The binder covers a patch of the bacterial hydrogenase maturation factor HypA formed mainly by two helical stretches and an adjoining loop. Leucine, isoleucine and alanine side chains make much of this surface nonpolar, but it also offers exposed backbone and a few charges.

The target sequence is: MHEASITESLLSLALEKATEAQAKKIISINLVVGELSGVVGDCVQFYFDAISRGTIADGAKLCFETKPTQIRCRKCQSVFTPADHEWSCPQCHETSVEIVTGRECYMESIEVE

The starting design is an antibody Fv: VH: QVQLQESGPGLVKPSETLSLTCTVSGFSVNYYMMHWVRQAPGKGLEWLGVIRFNGDTTYNTPFTSRLTISVDTSKNQFSLKLSSVTAADTAVYYCARSLPPRFDHWGQGTLVTVSS VL: EIVLTQSPDFQSVTPKEKVTITCRASQSLGSTLHWYQQKPDQSPKLLIKHASTLQSGIPSRFSGSGSGTDFTLTINSLEAEDAATYYCQQEHLFIWTFGQGTKLEIK

In silico complex, binder last:
Amino acid sequence: MHEASITESLLSLALEKATEAQAKKIISINLVVGELSGVVGDCVQFYFDAISRGTIADGAKLCFETKPTQIRCRKCQSVFTPADHEWSCPQCHETSVEIVTGRECYMESIEVE
Amino acid sequence: QVQLQESGPGLVKPSETLSLTCTVSGFSVNYYMMHWVRQAPGKGLEWLGVIRFNGDTTYNTPFTSRLTISVDTSKNQFSLKLSSVTAADTAVYYCARSLPPRFDHWGQGTLVTVSS
Amino acid sequence: EIVLTQSPDFQSVTPKEKVTITCRASQSLGSTLHWYQQKPDQSPKLLIKHASTLQSGIPSRFSGSGSGTDFTLTINSLEAEDAATYYCQQEHLFIWTFGQGTKLEIK
Repeated sequence: MHEASITESLLSLALEKATEAQAKKIISINLVVGELSGVVGDCVQFYFDAISRGTIADGAKLCFETKPTQIRCRKCQSVFTPADHEWSCPQCHETSVEIVTGRECYMESIEVE
Repeated sequence: QVQLQESGPGLVKPSETLSLTCTVSGFSVNYYMMHWVRQAPGKGLEWLGVIRFNGDTTYNTPFTSRLTISVDTSKNQFSLKLSSVTAADTAVYYCARSLPPRFDHWGQGTLVTVSS
Repeated sequence: EIVLTQSPDFQSVTPKEKVTITCRASQSLGSTLHWYQQKPDQSPKLLIKHASTLQSGIPSRFSGSGSGTDFTLTINSLEAEDAATYYCQQEHLFIWTFGQGTKLEIK
């Protein structure tokens, strides 16, 4: 469900970008995906292959750049990468934090012919 | 604002070639799969054929010898030619776009009558 | 070629009743079957995609189910505006096919 909805939006956006570039074919699509986005790359590629058939995006490879999770302590403003399940601030042990990176899900660029 | 619009003669004589054009806007015609579908009066939908982004075509089996689908990217149009028509070819003709595996946009349809 | 056979061809129904339309495929489709509604003198409109996913803007009284070769479109509590012809559709290897259609009339 989540991957299917993202994949349909991705295809539509890629075709719009190809229009702007007056492309003949989309070769690859570069995606930025945060660890917290819930996006499973292989699942997205599988759906993309199915729905892109016969379009100029047919056979395009999805290339994923994964963004790590970085969080900020609201008390001391330290930015850290949480270990596995540990989200408390390593300096002051505060549990009130905000997510700085890790929720990204967007198309950065496409490669066309 | 995706739009598809069929145009062409509403009357064609038997044995002649039926020729229709679909003009599209809001997208590039060669970026998607584009289709012709027809419906004889009081009958069901009949898929005729598809043209893909690279110009490859697939036609429904009964039409392989009579049907040509082609694209003109400079005019953002694609067309249908159906040769050697008979009264059985009287139908409403639709152009349609698919985002596989389904049709997402249709033209309004145009009635073509094959009659002397 | 994959053949889609709908049942029934025609049905006259009373408003607010439940209506069930079936589509049987000659080969397994998994879940890649779609349903369209066509009102008189109008182009077809997508109702259900991938057997069971309701298209945006379609009333929740419409639902789809099934997989493999047997698929069902259900209209719970039929409305007068639902009088139309309904088609199932599939695609395989760049060949599109429709079922023969099911015409619903309101008594």

Binder residues carry H: for the heavy chain or L: for the light chain and are numbered sequentially along each; target residues have no prefix. All structures and outcomes come from computation, not measurement.

## Round 1

H:asparagine 30 to tyrosine is paired with H:proline 100 to glutamate. The asparagine grazes Ile56, and the proline rests on Ile51. The predicted result is a large loss of binding relative to the starting design. The variant cannot be placed reliably on the target. A charge beside nonpolar Ile51 may be costly, but either change could be responsible.

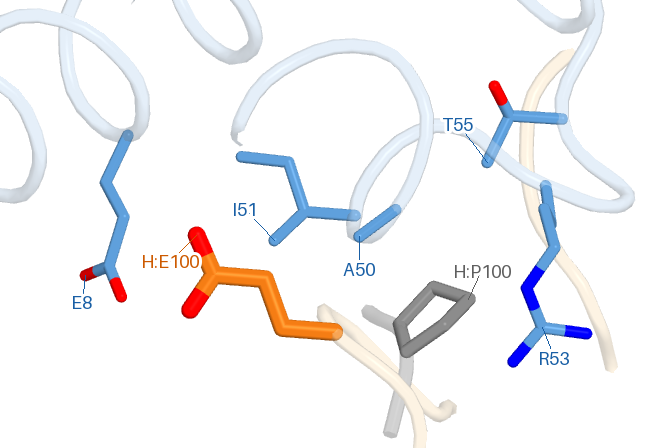
H:proline 100 to glutamate is overlaid on the earlier pose near Ile51, with the old side chain gray, the new one orange and target residues blue. The close-ups each come from a single predicted structure, whose polar contacts are dashed; the description keeps to bonds found in a majority of the models.

## Round 2

H:methionine 33 to serine accompanies H:phenylalanine 53 to glutamine. The methionine contacts Arg53 and Gly54, while the ring covers Lys25 and the loop from Gly54 to Ile56. The pair is predicted to reduce affinity sharply. No dependable complex emerges, perhaps because smaller, polar side chains leave the loop poorly covered.

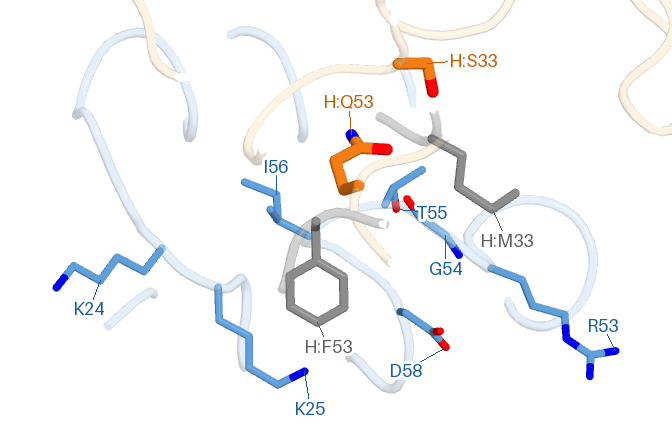
H:methionine 33 to serine and H:phenylalanine 53 to glutamine appear with Lys25, Arg53 and Gly54.

## Round 3

The change is H:tyrosine 31 to glycine. The tyrosine nestles among Ala18, Thr19, Ala23 and Ile56, hydrogen bonding to the backbone of both alanines. Binding is expected to deteriorate greatly. The binder's position becomes uncertain, plausibly because glycine removes an anchoring side chain and loosens the loop.

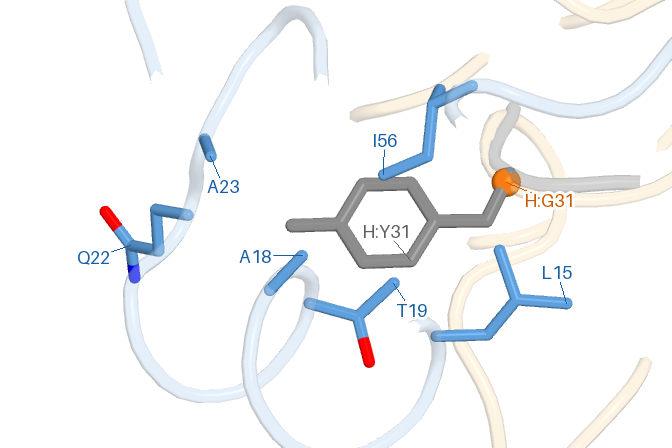
H:tyrosine 31 to glycine appears with Ala18, Thr19, Ala23 and Ile56.

## Round 4

H:methionine 33 to tyrosine alters the residue lying against Arg53 and Gly54. Computed binding falls far below the running best, still the starting design. No clear binding geometry results; a rigid ring may not fit where flexible methionine does.

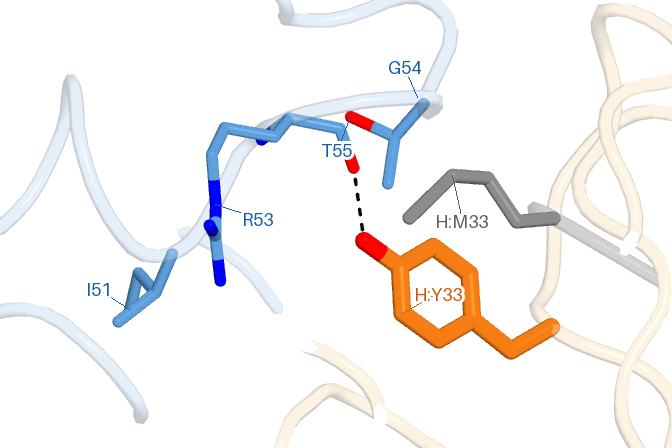
H:methionine 33 to tyrosine is shown beside Arg53 and Gly54.

## Round 5

H:serine 28 to leucine replaces a residue that only brushes Thr19. It is predicted to enhance affinity, and the variant becomes the running best. Leucine settles against Thr19, and H:Pro101 gains contact with Ile51. The longer side chain probably buries surface that serine cannot reach.

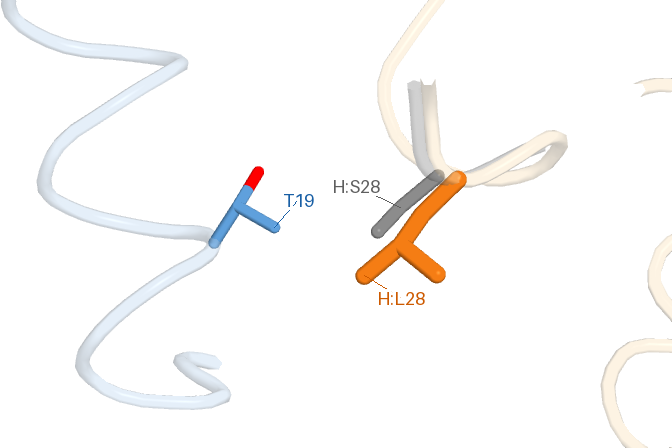
H:serine 28 to leucine is shown beside Thr19.

## Round 6

H:tyrosine 32 to leucine comes with H:phenylalanine 53 to tyrosine. The first site touches Leu15; the second covers Lys25 and Gly54 to Ile56. Modelled binding improves, and both changes are carried forward. H:Leu32 reaches Thr55 as well as Leu15, and H:Tyr53 keeps the phenylalanine's contacts, although a hydrogen bond from L:His50 to Glu8 is lost. Better loop coverage may explain the gain, but neither change is tested alone.

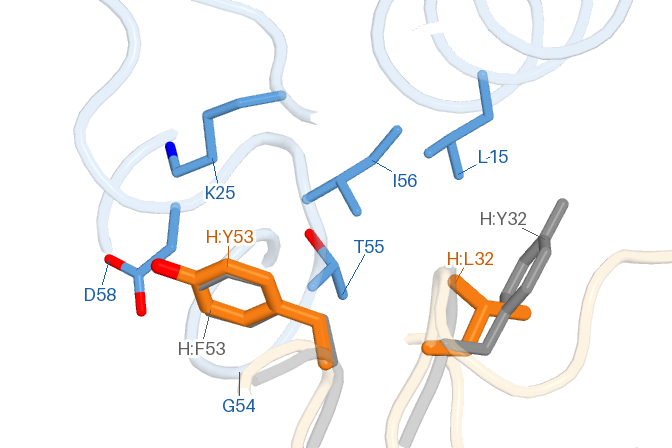
H:tyrosine 32 to leucine and H:phenylalanine 53 to tyrosine appear with Leu15, Lys25 and Thr55.

## Round 7

H:leucine 32 to histidine joins H:arginine 52 to histidine. The leucine contacts Leu15 and Thr55, the arginine Gly54. The prediction is a large loss against the running best. The histidines retain Leu15 and Gly54, but the Thr55 contact disappears, as does a salt bridge between L:Glu91 and Arg53. Both losses may contribute.

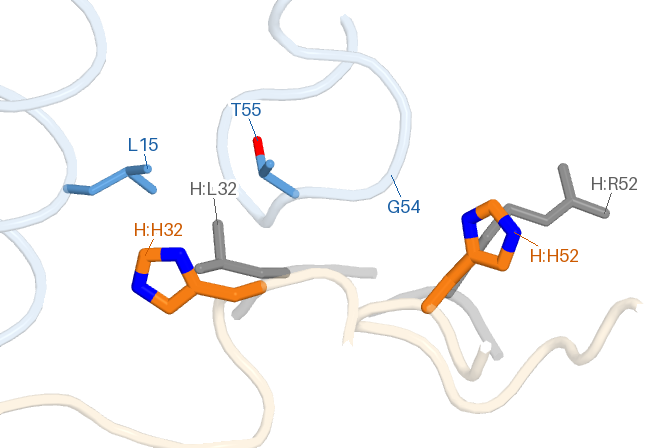
H:leucine 32 to histidine and H:arginine 52 to histidine appear with Leu15, Gly54 and Thr55.

## Round 8

H:tyrosine 31 to arginine is combined with H:leucine 99 to isoleucine. The tyrosine bonds to Ala18 and Ala23, and the leucine lies on Leu11 and Leu15. Together the changes are predicted to reduce affinity greatly. Arginine keeps the Ala23 bond and the Ile56 contacts but loses Ala18 and Thr19, while isoleucine merely skims Leu11 and Ser12. Poorer packing along this helix is a likely cause.

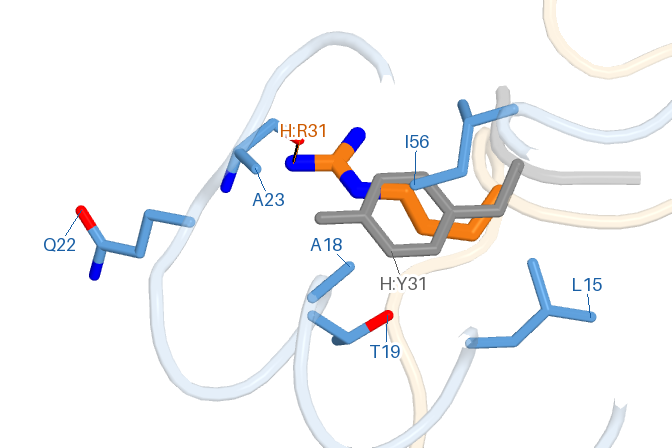
H:tyrosine 31 to arginine is shown among Ala18, Thr19, Ala23 and Ile56.

## Round 9

H:tyrosine 31 to phenylalanine and H:arginine 52 to asparagine alter the partner of the two alanines and a neighbor of Gly54. Binding is expected to deteriorate severely. The ring still packs against the target but, lacking a hydroxyl, bonds to neither alanine. Asparagine keeps Gly54, yet the bridge from L:Glu91 to Arg53 breaks, so the hydroxyl may be only part of the explanation.

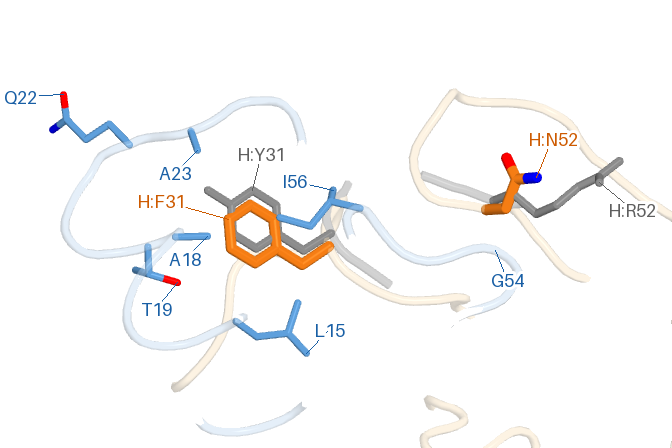
H:tyrosine 31 to phenylalanine and H:arginine 52 to asparagine appear with Ala18, Ala23 and Gly54.

## Round 10

H:arginine 52 to threonine accompanies L:lysine 49 to histidine. The arginine touches Gly54, and the lysine forms a salt bridge with Glu8. Predicted binding is roughly level with the running best, which stays as it is. Threonine maintains the Gly54 contact, whereas histidine scarcely reaches Glu8. Neither original charge seems essential, perhaps because H:Arg102 also pairs with Glu8.

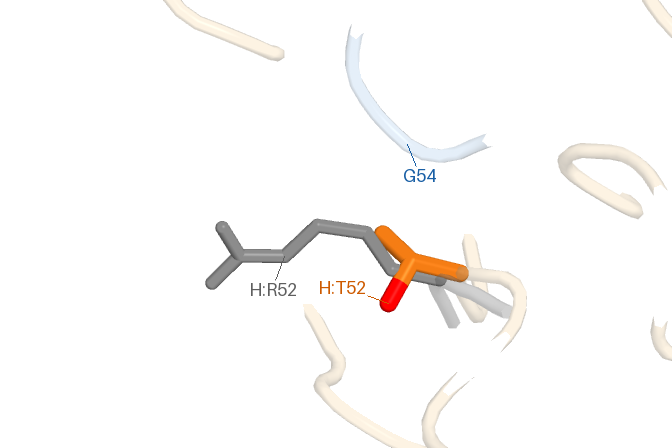
H:arginine 52 to threonine is shown beside Gly54.

## Round 11

H:tyrosine 53 to glutamate is paired with H:leucine 99 to tyrosine. The old residues cover the Gly54 loop and the Leu11 and Leu15 patch, respectively. The pair is predicted to cut affinity steeply. No trustworthy pose remains; lost aromatic packing, crowding at the helix or both could be responsible.

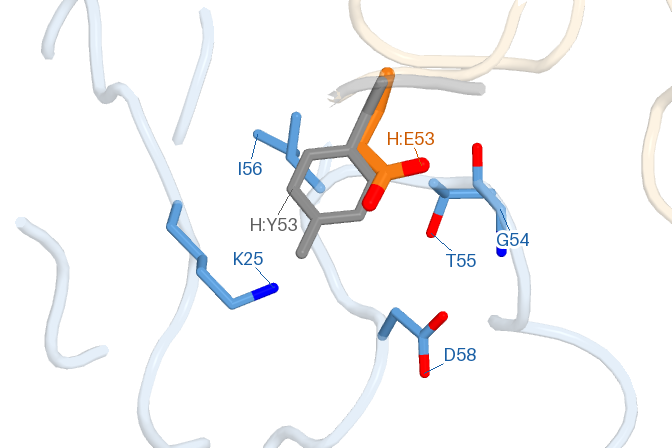
H:tyrosine 53 to glutamate appears with Lys25, Gly54, Ile56 and Asp58.

## Round 12

H:tyrosine 31 to aspartate replaces the ring lodged among Ala18, Thr19, Ala23 and Ile56. Modelled binding deteriorates greatly, and the complex is poorly defined. A short carboxylate probably can neither fill this space nor donate hydrogen bonds to the backbone.

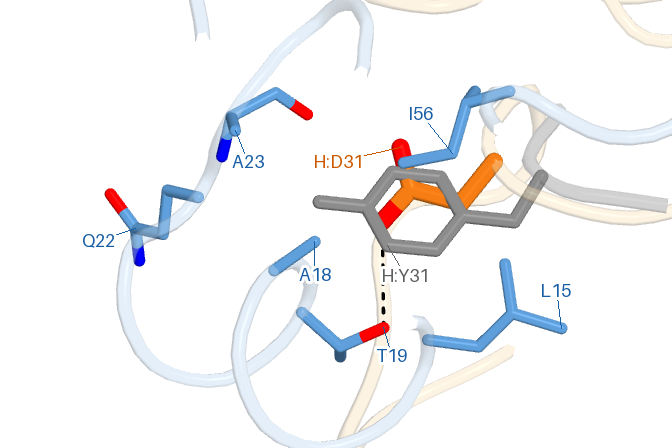
H:tyrosine 31 to aspartate is shown among Ala18, Thr19, Ala23 and Ile56.

## Round 13

H:leucine 32 to tyrosine comes with H:proline 101 to methionine. The leucine contacts Leu15 and Thr55, while the proline by now only grazes Ala50 and Ile51. The predicted result is a gain in binding, and both changes enter the running best. H:Tyr32 keeps just Leu15, H:Met101 lies against Ile51 and Arg53, and L:His50 regains its bond to Glu8. Methionine's reach may help, although the restored tyrosine could also contribute.

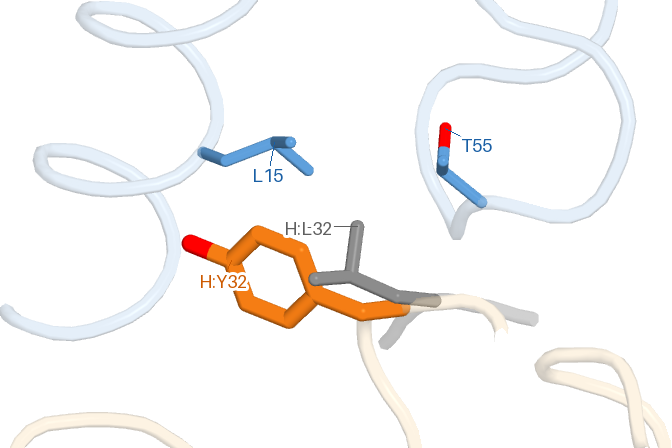
H:leucine 32 to tyrosine is shown beside Leu15 and Thr55.

## Round 14

H:arginine 52 to lysine joins H:arginine 102 to tyrosine. The first arginine touches Gly54; the second forms a salt bridge with Glu8. The changes are predicted to reduce affinity. Lysine preserves its site's contact, while tyrosine offers Glu8 a hydrogen bond, probably a weaker substitute for paired charges.

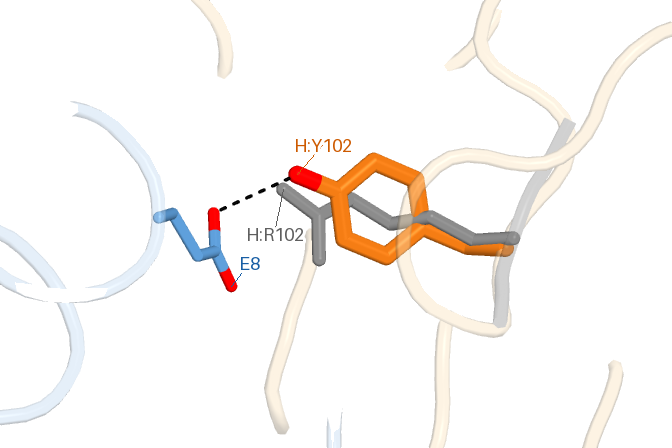
H:arginine 102 to tyrosine is shown beside Glu8.

## Round 15

H:methionine 101 to valine accompanies L:histidine 50 to isoleucine. The methionine contacts Ile51 and Arg53, and the histidine hydrogen bonds to Glu8 and Tyr47. Binding is expected to weaken. Valine hardly reaches Arg53, and isoleucine makes no lasting contact. H:Leu99 also loses Leu15 and H:Pro100 loses Glu8, suggesting that this whole region loosens.

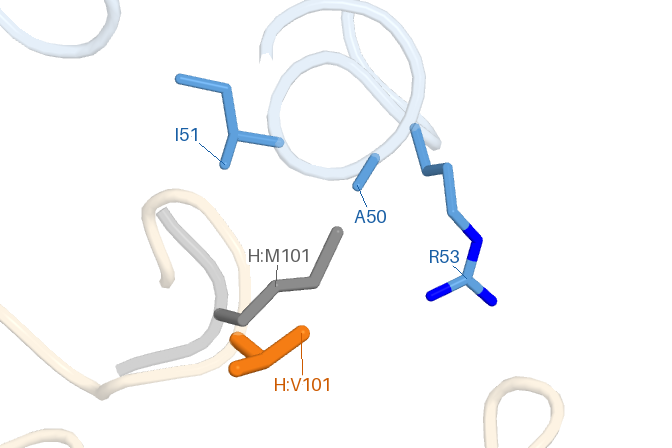
H:methionine 101 to valine appears with Ala50, Ile51 and Arg53.

## Round 16

H:methionine 101 to tyrosine changes only the residue against Ile51 and Arg53. Computed binding shows a large loss relative to the running best. The ring rests on Ala50 instead, and the bond from L:His50 to Glu8 disappears. Tyrosine seems unable to follow the path of the slender methionine.

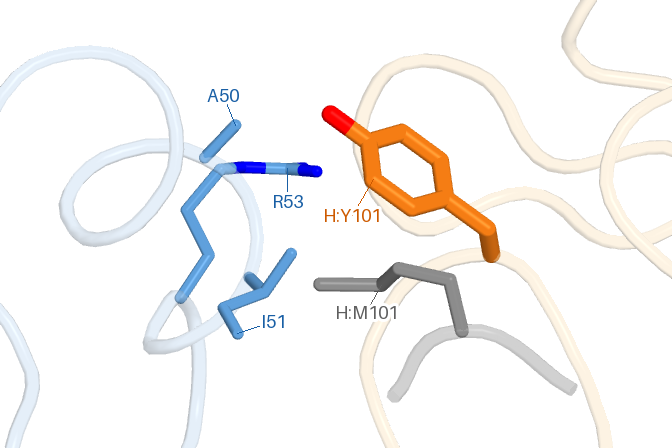
H:methionine 101 to tyrosine appears with Ala50, Ile51 and Arg53.

## Round 17

H:arginine 52 to leucine is combined with H:tyrosine 53 to arginine. Both old residues touch Gly54, and the tyrosine also covers Lys25, Thr55 and Ile56. The pair is predicted to reduce affinity sharply. No reliable arrangement is found; trading the ring for a positive charge near Lys25 is one possible cause.

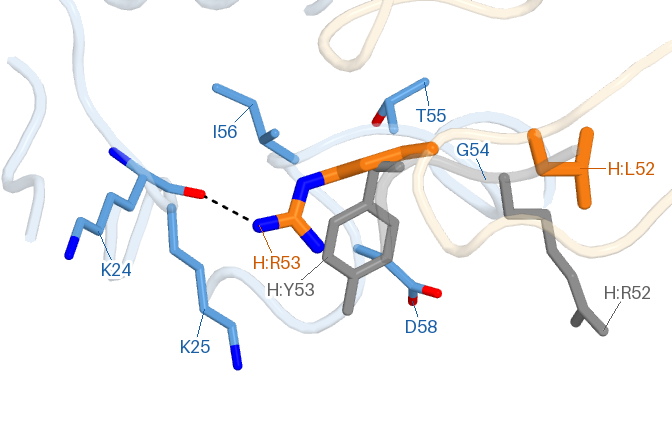
H:arginine 52 to leucine and H:tyrosine 53 to arginine appear with Lys25, Gly54 and Ile56.

## What the target wants

The best design overall comes from round 13 and is predicted to bind far better than the start. It differs by H:Leu28, H:Tyr53 and H:Met101.

Its sequence is: VH: QVQLQESGPGLVKPSETLSLTCTVSGFLVNYYMMHWVRQAPGKGLEWLGVIRYNGDTTYNTPFTSRLTISVDTSKNQFSLKLSSVTAADTAVYYCARSLPMRFDHWGQGTLVTVSS VL: EIVLTQSPDFQSVTPKEKVTITCRASQSLGSTLHWYQQKPDQSPKLLIKHASTLQSGIPSRFSGSGSGTDFTLTINSLEAEDAATYYCQQEHLFIWTFGQGTKLEIK

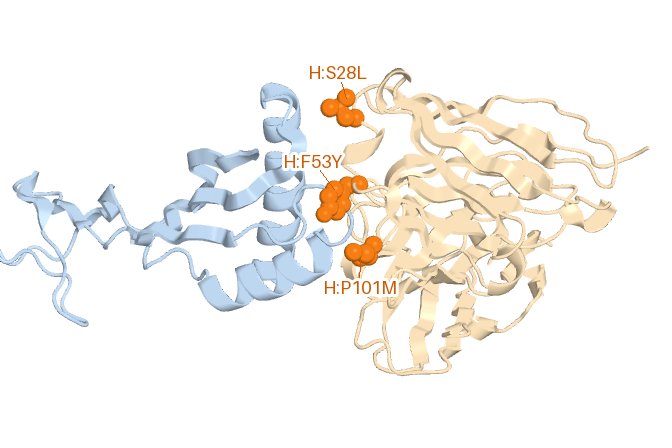
The final complex shows the target in pale blue, the binder in pale orange and the side chains that differ from the start as orange spheres.

The predictions favor an interface carried mainly by the heavy chain. H:Tyr31 combines ring packing with hydrogen bonds to the target backbone, and every variant lacking it fares far worse. The Gly54 loop appears to suit an aromatic ring at H:53 and methionine at H:33. Nonpolar side chains with enough reach are favored elsewhere: H:Leu28 on Thr19, H:Met101 on Ile51 and Arg53 and, judging from paired changes, H:Leu99 on Leu11 and Leu15.

Among polar contacts, the predictions favor keeping H:Arg102 and L:His50 at Glu8, and L:Glu91 at Arg53, though none is tested alone. Threonine at H:52 and histidine at L:49 are tolerated together. The computed outcomes argue against tyrosine at H:33 or H:101 and, less directly, against charged side chains at H:53 or H:100.